# Sequence variants of a helical minibinder against a Tubby C 2 family protein

Target, a Tubby C 2 family protein from Eubacteriales: MKYYMKSKLFKIKEDFWIQNEENEEVFFVDNKLFAVGLQFDLIKDEKTLYSVKETVISLLAKYQVKEGNEVVAEVNKKPSFMRDSIKIESKYGDLNVTGDIIDHNYEIYKGSEKIARIHKEVFTFTDSYNVETDFEDEAFVLTLAVIVDDIIDKQRSK

Starting binder, 82 residues: NELVERLIEKAERLAGIQERLYRRHGGDLDEIDRFRARLRRIEEEYRRARTPAEIARVIALLVALIDDIRRAREDFQALIDQ

Predicted complex (target, then binder):
């Protein structure tokens, strides 16, 4: 399944819809504008599927993904974009992000299984990118893509 | 004021999502009416606002409304998931 989402580089993170190939609005990202760090809910069919909160303590970024009240994943970013700079621990096991992350051209792996491919749309006037996934939990993959987008935005803002 | 207008749009959007959730699962539609009435009162206050302090108050009221709508969704979703 292929999804499209926009990335904002400005100081106010806004709500946005994630669309499918038919331009249907499928997932809604409800950003909390005045939170310290990234905080959002991923919504489908009017229900919250995942909630994300970033802990902003230092140059090291840490994100918690919750399903209801249960922490189901943690994303940790090392200070560089060297290999394995993003560590994901989740209910699906450890996940790896590989590729050219800063240019929105990367893949997410569960062991040897590619669960997602992210690449930038070339022909748009805004920063937008595709998330391609055959993983059963598409909402989880999209949640991770929003987190990685926040990581990229922080690198560009510096 | 662009931020105030964005927050009004956000409140309207979230209230709409809440209304659809309630219609689907039998929620209290009077609560949606109360949220929208709060929004209209905040919009009226925005129309009269002239100072930075008055704008900051409008922003604070919008943020509080948005948070209350989110809390209502979380509470109702927990109820229907039982």
């Amino acid at each position: 399944m292929k999804y499209y989402m926009k990335s904002k580089l400005f100081k106010i993170k806004e709500d946005f819809w994630i669309q499918n190939e038919e331009n249907e609005e499928v997932f809604f990202v409800d950003n909390k504008l005045f939170a310290v760090g990234l905080q959002f809910d991923l919504i489908k069919d009017e229900k919250t599927l995942y909630s994300v909160k970033e802990t902003v303590i230092s140059l090291l970024a840490k994100y918690q993904v919750k399903e209801g009240n249960e922490v189901v994943a943690e994303v940790n970013k090392k200070p560089s974009f060297m290999r394995d700079s993003i560590k994901i621990e989740s209910k699906y096991g450890d996940l790896n992000v590989t590729g050219d992350i800063i240019d929105h051209n990367y893949e997410i792996y569960k062991g040897s299984e590619k669960i997602a491919r992210i690449h930038k749309e070339v022909f748009t006037f805004t920063d937008s990118y595709n998330v391609e996934t055959d993983f059963e939990d598409e909402a989880f993959v999209l949640t991770l893509a929003v987190i990685v987008d926040d990581i990229i935005d922080k690198q560009r803002s510096k | 004021n662009e931020l105030v207008e964005r927050l009004i749009e956000k409140a309207e959007r979230l209230a709409g999502i809440q209304e659809r959730l309630y219609r689907r699962h039998g929620g209290d539609l009077d609560e949606i009416d109360r949220f929208r009435a709060r929004l209209r009162r905040i919009e009226e206050e925005y129309r009269r606002a002239r100072t930075p302090a008055e704008i900051a108050r409008v922003i604070a009221l919008l943020v509080a409304l948005i948070d209350d709508i989110r809390r209502a969704r979380e509470d109702f979703q927990a109820l229907i998931d039982q």

The site on the target spans strand residues Phe28, Asp30, Asn31, Asp41, Ile43, Lys47 and Thr48, and loop residues Ile12, Asp15, Lys32, Leu33, Phe34, Asp45 and Glu46. All structures and binding effects here come from computation, not measurement. Each round mutates the running best, which is initially the starting binder.

## Round 1: E74R and Q77N

Two mutations in binder helix 3 reverse the charge of Glu74 and shorten Gln77. Their original contacts are unknown, since the starting binder cannot be placed reliably on the target. The variant is predicted to be a compromised binder. It too lacks a dependable placement, and neither mutation can be blamed alone.

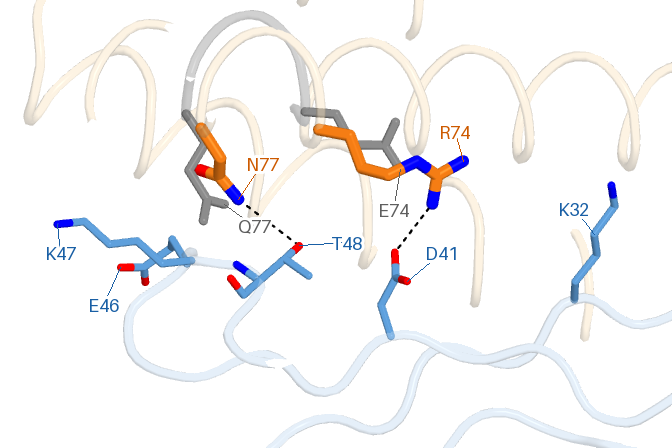
E74R and Q77N near target Asp41, Lys47 and Thr48, with old side chains in gray, new ones in orange and target residues in blue. Dashes in these pictures mark polar contacts in a single prediction; the description keeps to bonds found in a majority of the models.

## Round 2: L14I and R73Y

Leu14 in helix 1 becomes its branched isomer isoleucine, and Arg73 in helix 3 becomes aromatic. Neither has assignable contacts beforehand. The modeled complex suggests that the pair loosens binding relative to the running best. The binding mode stays too uncertain to suggest why.

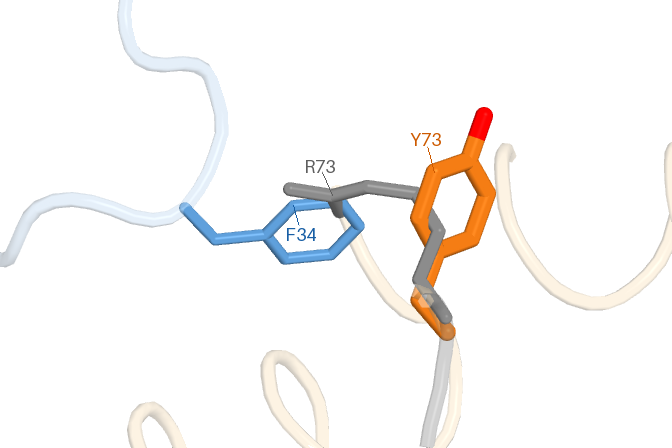
R73Y with target Phe34, the old binder superimposed on the new pose.

## Round 3: I59N

A polar amide replaces Ile59 in helix 3, whose partners are unresolved. After I59N, the binder is expected to match the running best in affinity. Asn59 makes no consistent contact with the target, and the mutation is not kept.

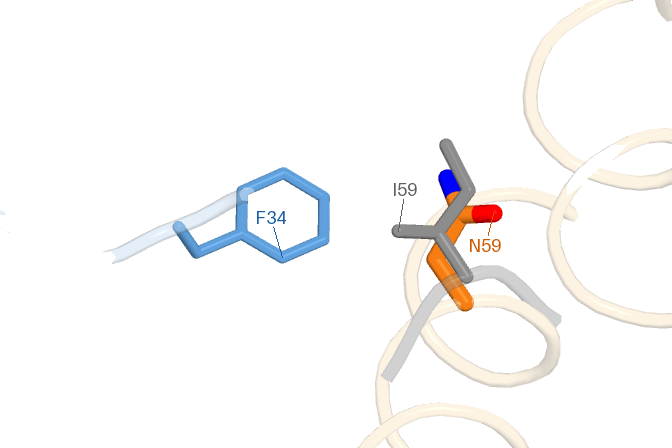
I59N beside target Phe34.

## Round 4: K10R

Lys10 in helix 1, also without known partners, becomes arginine and keeps its charge. The computed interface for K10R is likely about as good as that of the running best. The complex remains poorly defined, and the starting binder stays in place.

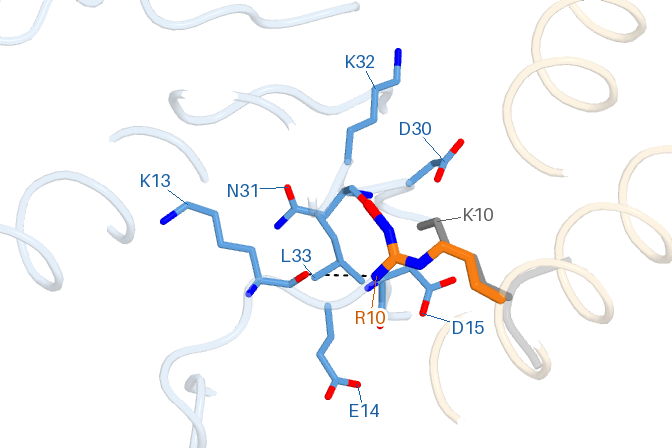
K10R among target residues including Glu14, Asp15, Asp30 and Asn31.

## Round 5: R6Q and F76V

Arg6 in helix 1 loses its charge and Phe76 in helix 3 its ring, with no trustworthy prior contacts for either. Under these mutations, predicted affinity goes down. No clear binding mode emerges, and the two effects cannot be separated.

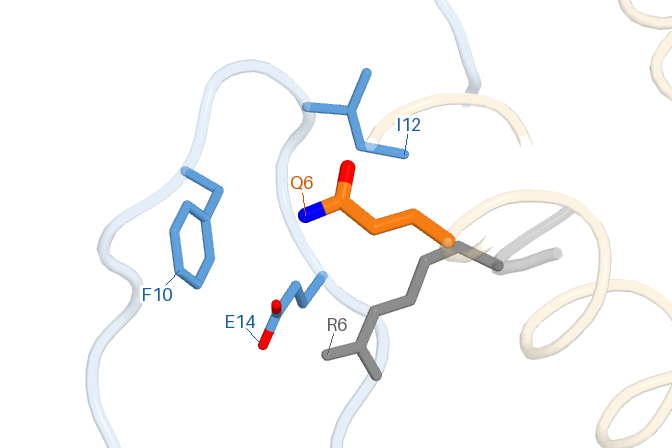
R6Q near target Phe10, Ile12 and Glu14.

## Round 6: E74L

Glu74, its contacts still undefined, becomes leucine. Against the target, the variant is predicted to perform better than the running best. The binder now has a defined position, with Leu74 resting against target Thr48. A nonpolar side chain probably suits the threonine's methyl group, and removing a carboxylate may help at a site rich in acids. E74L is carried forward.

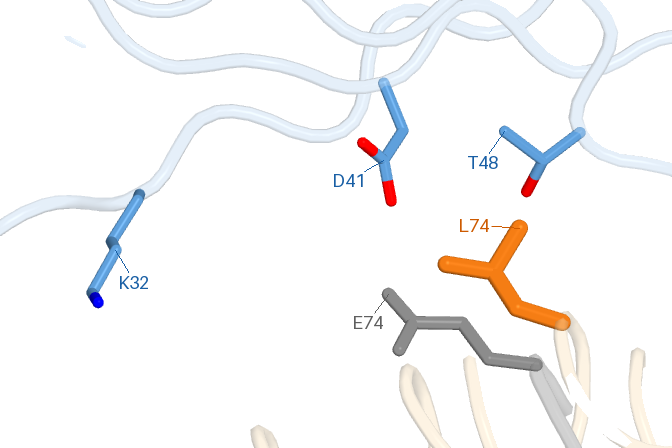
E74L with target Lys32, Asp41 and Thr48.

## Round 7: R6N and Q77I

Binder Arg6, which lies against target Glu14 and forms a salt bridge with it, becomes asparagine. Binder Gln77, which touches target Lys47 and Thr48 and hydrogen-bonds to the Thr48 backbone, becomes isoleucine. The variant is modeled as a severely compromised binder. It loses its defined position. Asparagine cannot form the salt bridge, and an isoleucine side chain cannot hydrogen-bond, so either mutation could be responsible.

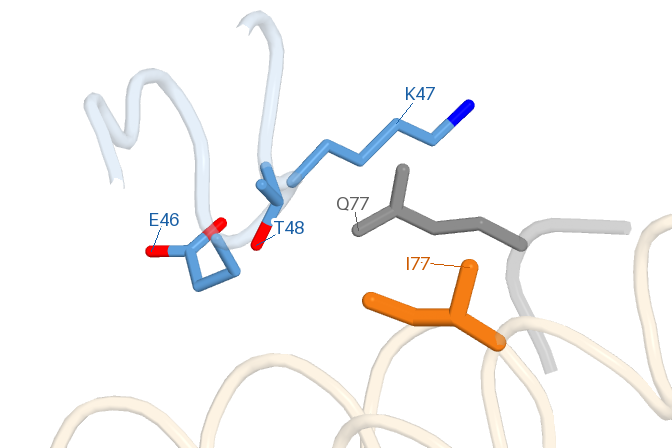
Q77I with target Glu46, Lys47 and Thr48.

## Round 8: Q18T

Gln18 in helix 1, which has no lasting contact with the target, becomes the smaller threonine. The modeled complex suggests that Q18T greatly tightens binding.

Thr18 has no lasting contact either, but other binder residues change partners. Leu7 now meets target Phe34, and Arg24 hydrogen-bonds to the backbone of target Asp45. Binder Arg73 gives up a salt bridge with target Asp30 and bonds to the backbone of target Glu46. The effect appears indirect, perhaps through the way the helices settle together. Q18T joins the running best.

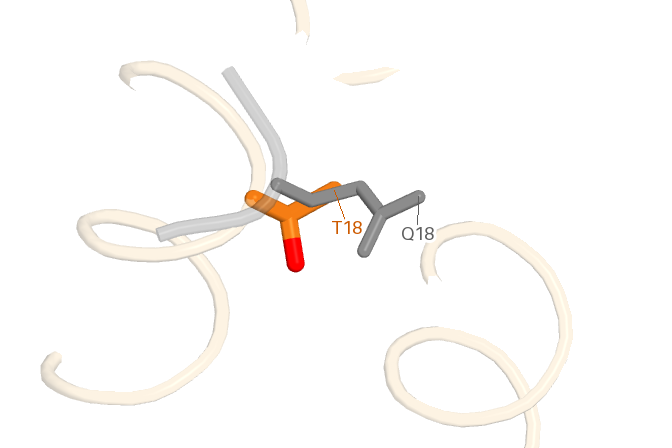
Q18T, with no target residue near enough to draw.

## Round 9: E2P

Proline replaces Glu2, which sits at the start of helix 1 without a regular target partner. After E2P, the binder is expected to show about the same affinity as the running best. Pro2 also stays out of the interface, and the first turn of a helix generally tolerates proline. The mutation is not kept.

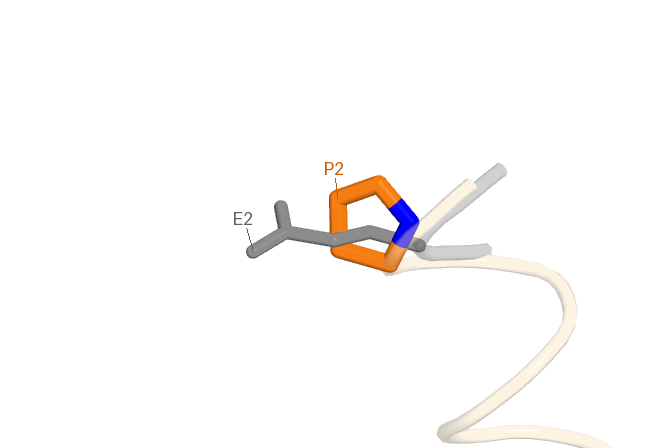
E2P, with no target residue in drawing range.

## Round 10: R70W

Arg70 in helix 3 becomes tryptophan. The arginine forms a salt bridge with target Asp30, hydrogen-bonds to the backbone of target Asn31 and lies against the like-charged target Lys32. The computed interface for R70W is likely worse than that of the running best.

Trp70 rests on target Asp41 instead. Binder Asp67 gains a salt bridge with target Lys32, while binder Leu14 leaves target Asp30. The arginine's polar contacts seem to be worth more than relief from the nearby positive charge.

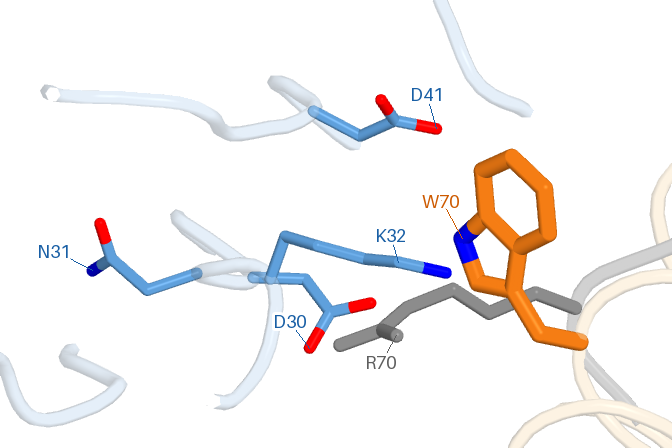
R70W among target Asp30, Asn31, Lys32 and Asp41.

## Round 11: Q77K

Lysine replaces binder Gln77, which sits against target Lys47 and Thr48 and bonds to the latter's backbone. Under Q77K, predicted affinity goes down sharply. The binder can no longer be placed with confidence. Losing the amide and bringing a positive charge next to target Lys47 are both plausible causes.

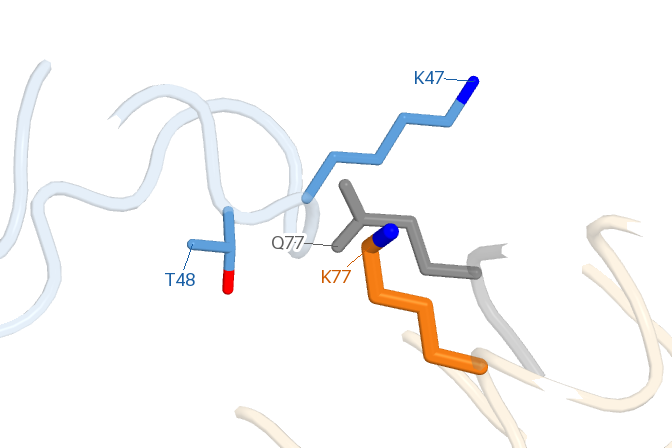
Q77K beside target Lys47 and Thr48.

## Round 12: R6A and L7I

Binder Arg6, now touching target Ile12 and paired with target Glu14, is cut back to alanine. Binder Leu7, which contacts target Phe34, becomes isoleucine. Against the target, this variant is predicted to outperform the running best.

Ala6 has no persistent contact, while Ile7 reaches both target Leu33 and Phe34. Binder Lys10 also gains contact with Leu33. Binder Leu3 leaves Phe34, and binder Arg70 loses its hydrogen bond to target Asn31. A closer fit to the hydrophobic loop may explain the gain, though neither mutation is tested alone. Both are carried forward.

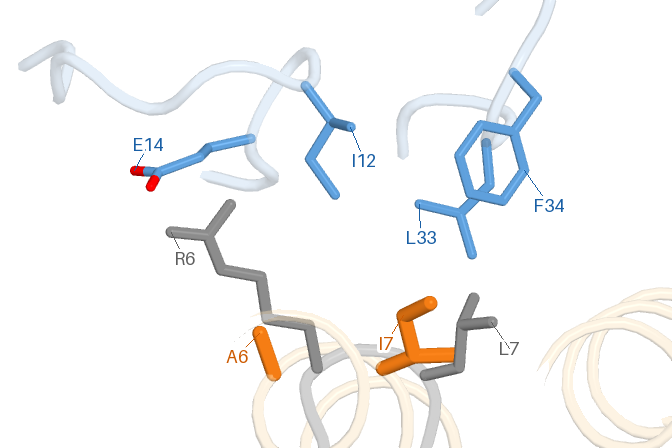
R6A and L7I with target Ile12, Glu14, Leu33 and Phe34.

## Round 13: I80F

Ile80, which leans on target Lys47 near the end of helix 3, becomes phenylalanine. Variant I80F is predicted to be a much weaker binder. Phe80 still touches Lys47, but binder Leu21 no longer does, and binder Arg73 loses its bond to the target Glu46 backbone. The larger ring probably displaces this part of the interface.

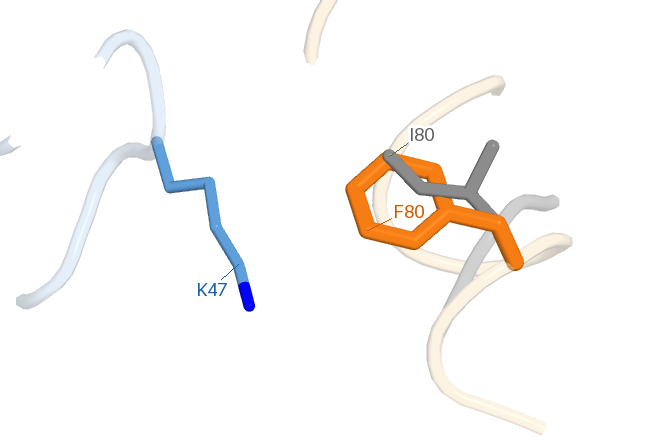
I80F beside target Lys47.

## Round 14: Q77Y

Tyrosine replaces binder Gln77, the amide that contacts target Lys47 and bonds to the target Thr48 backbone. The modeled complex suggests that Q77Y loosens binding greatly. No reliable placement remains. The ring may be too bulky for a position so close to the target strand.

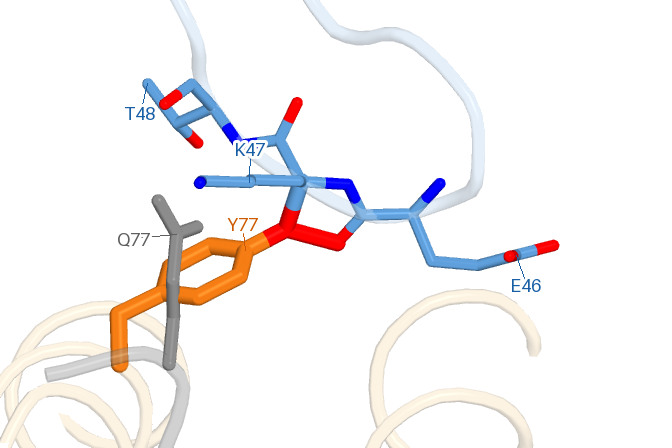
Q77Y near target Glu46, Lys47 and Thr48.

## Round 15: I7Y

Binder Ile7, nestled against target Leu33 and Phe34, becomes tyrosine. After I7Y, the binder is expected to lose affinity relative to the running best. Tyr7 touches the same residues, so the contacts alone do not explain the loss.

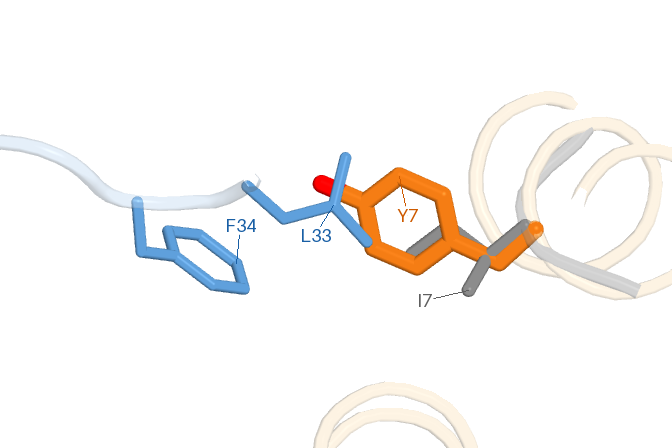
I7Y with target Leu33 and Phe34.

## Round 16: Q77D

Binder Gln77, still against target Lys47 and hydrogen-bonded to target Thr48, becomes the shorter, acidic aspartate. The computed interface for Q77D is likely worse than that of the running best.

Asp77 hydrogen-bonds to both the backbone and side chain of Thr48, but lacks glutamine's packing. Binder Arg70 switches from target Asp30 to Asp41, and binder Arg73 pairs with Asp30 while releasing the target Glu46 backbone. Binder Leu21 comes off target Lys47. Hydrogen bonding alone seems insufficient here, and glutamine's length probably matters too.

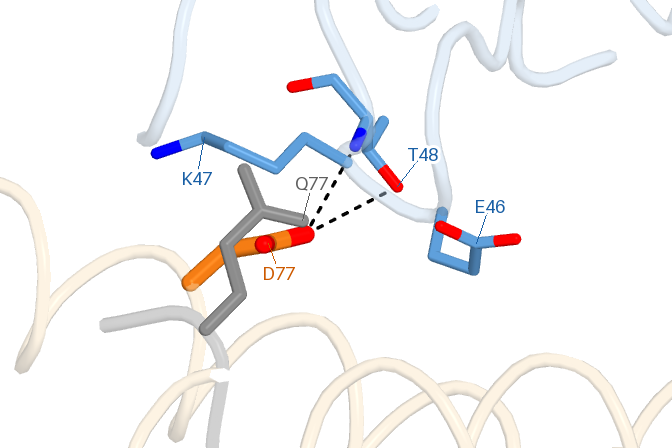
Q77D with target Glu46, Lys47 and Thr48.

## Round 17: L39N

Leu39 in helix 2, which does not consistently touch the target, becomes asparagine. Under L39N, predicted affinity holds steady. Asn39 likewise has no regular target partner, which fits a position outside the interface. The mutation is not kept.

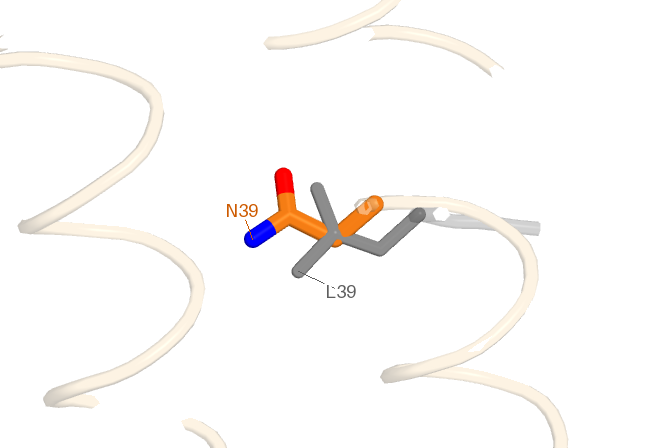
L39N, with no target residue close enough to show.

## The overall best design

The best design carries R6A, L7I, Q18T and E74L. It has a confidently modeled interface and is predicted to bind far better than the starting binder.

Sequence: NELVEAIIEKAERLAGITERLYRRHGGDLDEIDRFRARLRRIEEEYRRARTPAEIARVIALLVALIDDIRRARLDFQALIDQ

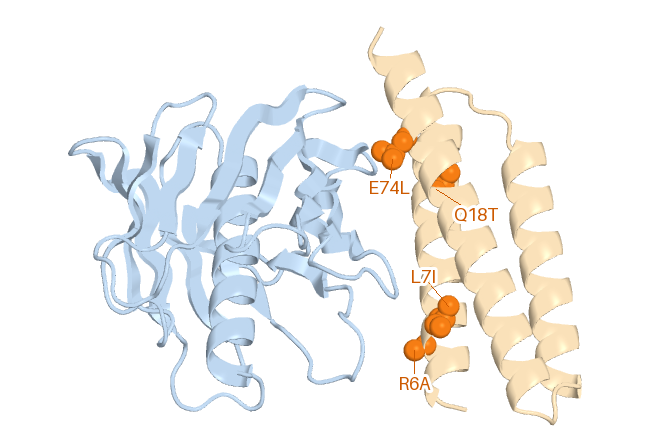
The whole final complex, with the target in pale blue, the binder in pale orange and the side chains that differ from the start as orange spheres.

## What this target wants from a binder

The predictions favor a binder that presents helices 1 and 3, with basic side chains facing the target's acids. Binder Lys10 pairs with target Asp15 and Asp30, Arg13 with target Asp15, Arg20 and Arg24 with target Glu46, Arg70 with target Asp30, and Arg73 with target Asp41.

Aliphatic side chains supply much of the packing. Binder Ile7, Ile59 and Val63 gather around target Phe34, and binder Ile17 covers target Phe28. Binder Leu21 and Ile80 lie against target Lys47, which also pairs with binder Asp81. At target Thr48, the predictions favor leucine over glutamate at binder position 74, and glutamine at 77 for its combination of packing and backbone hydrogen bonding. They also strongly favor threonine over glutamine at binder position 18, despite the lack of direct contact.

The predictions disfavor the aromatic replacements at binder positions 7, 70, 77 and 80, and either charge tried at 77. The mutations at binder positions 2 and 39 make little predicted difference.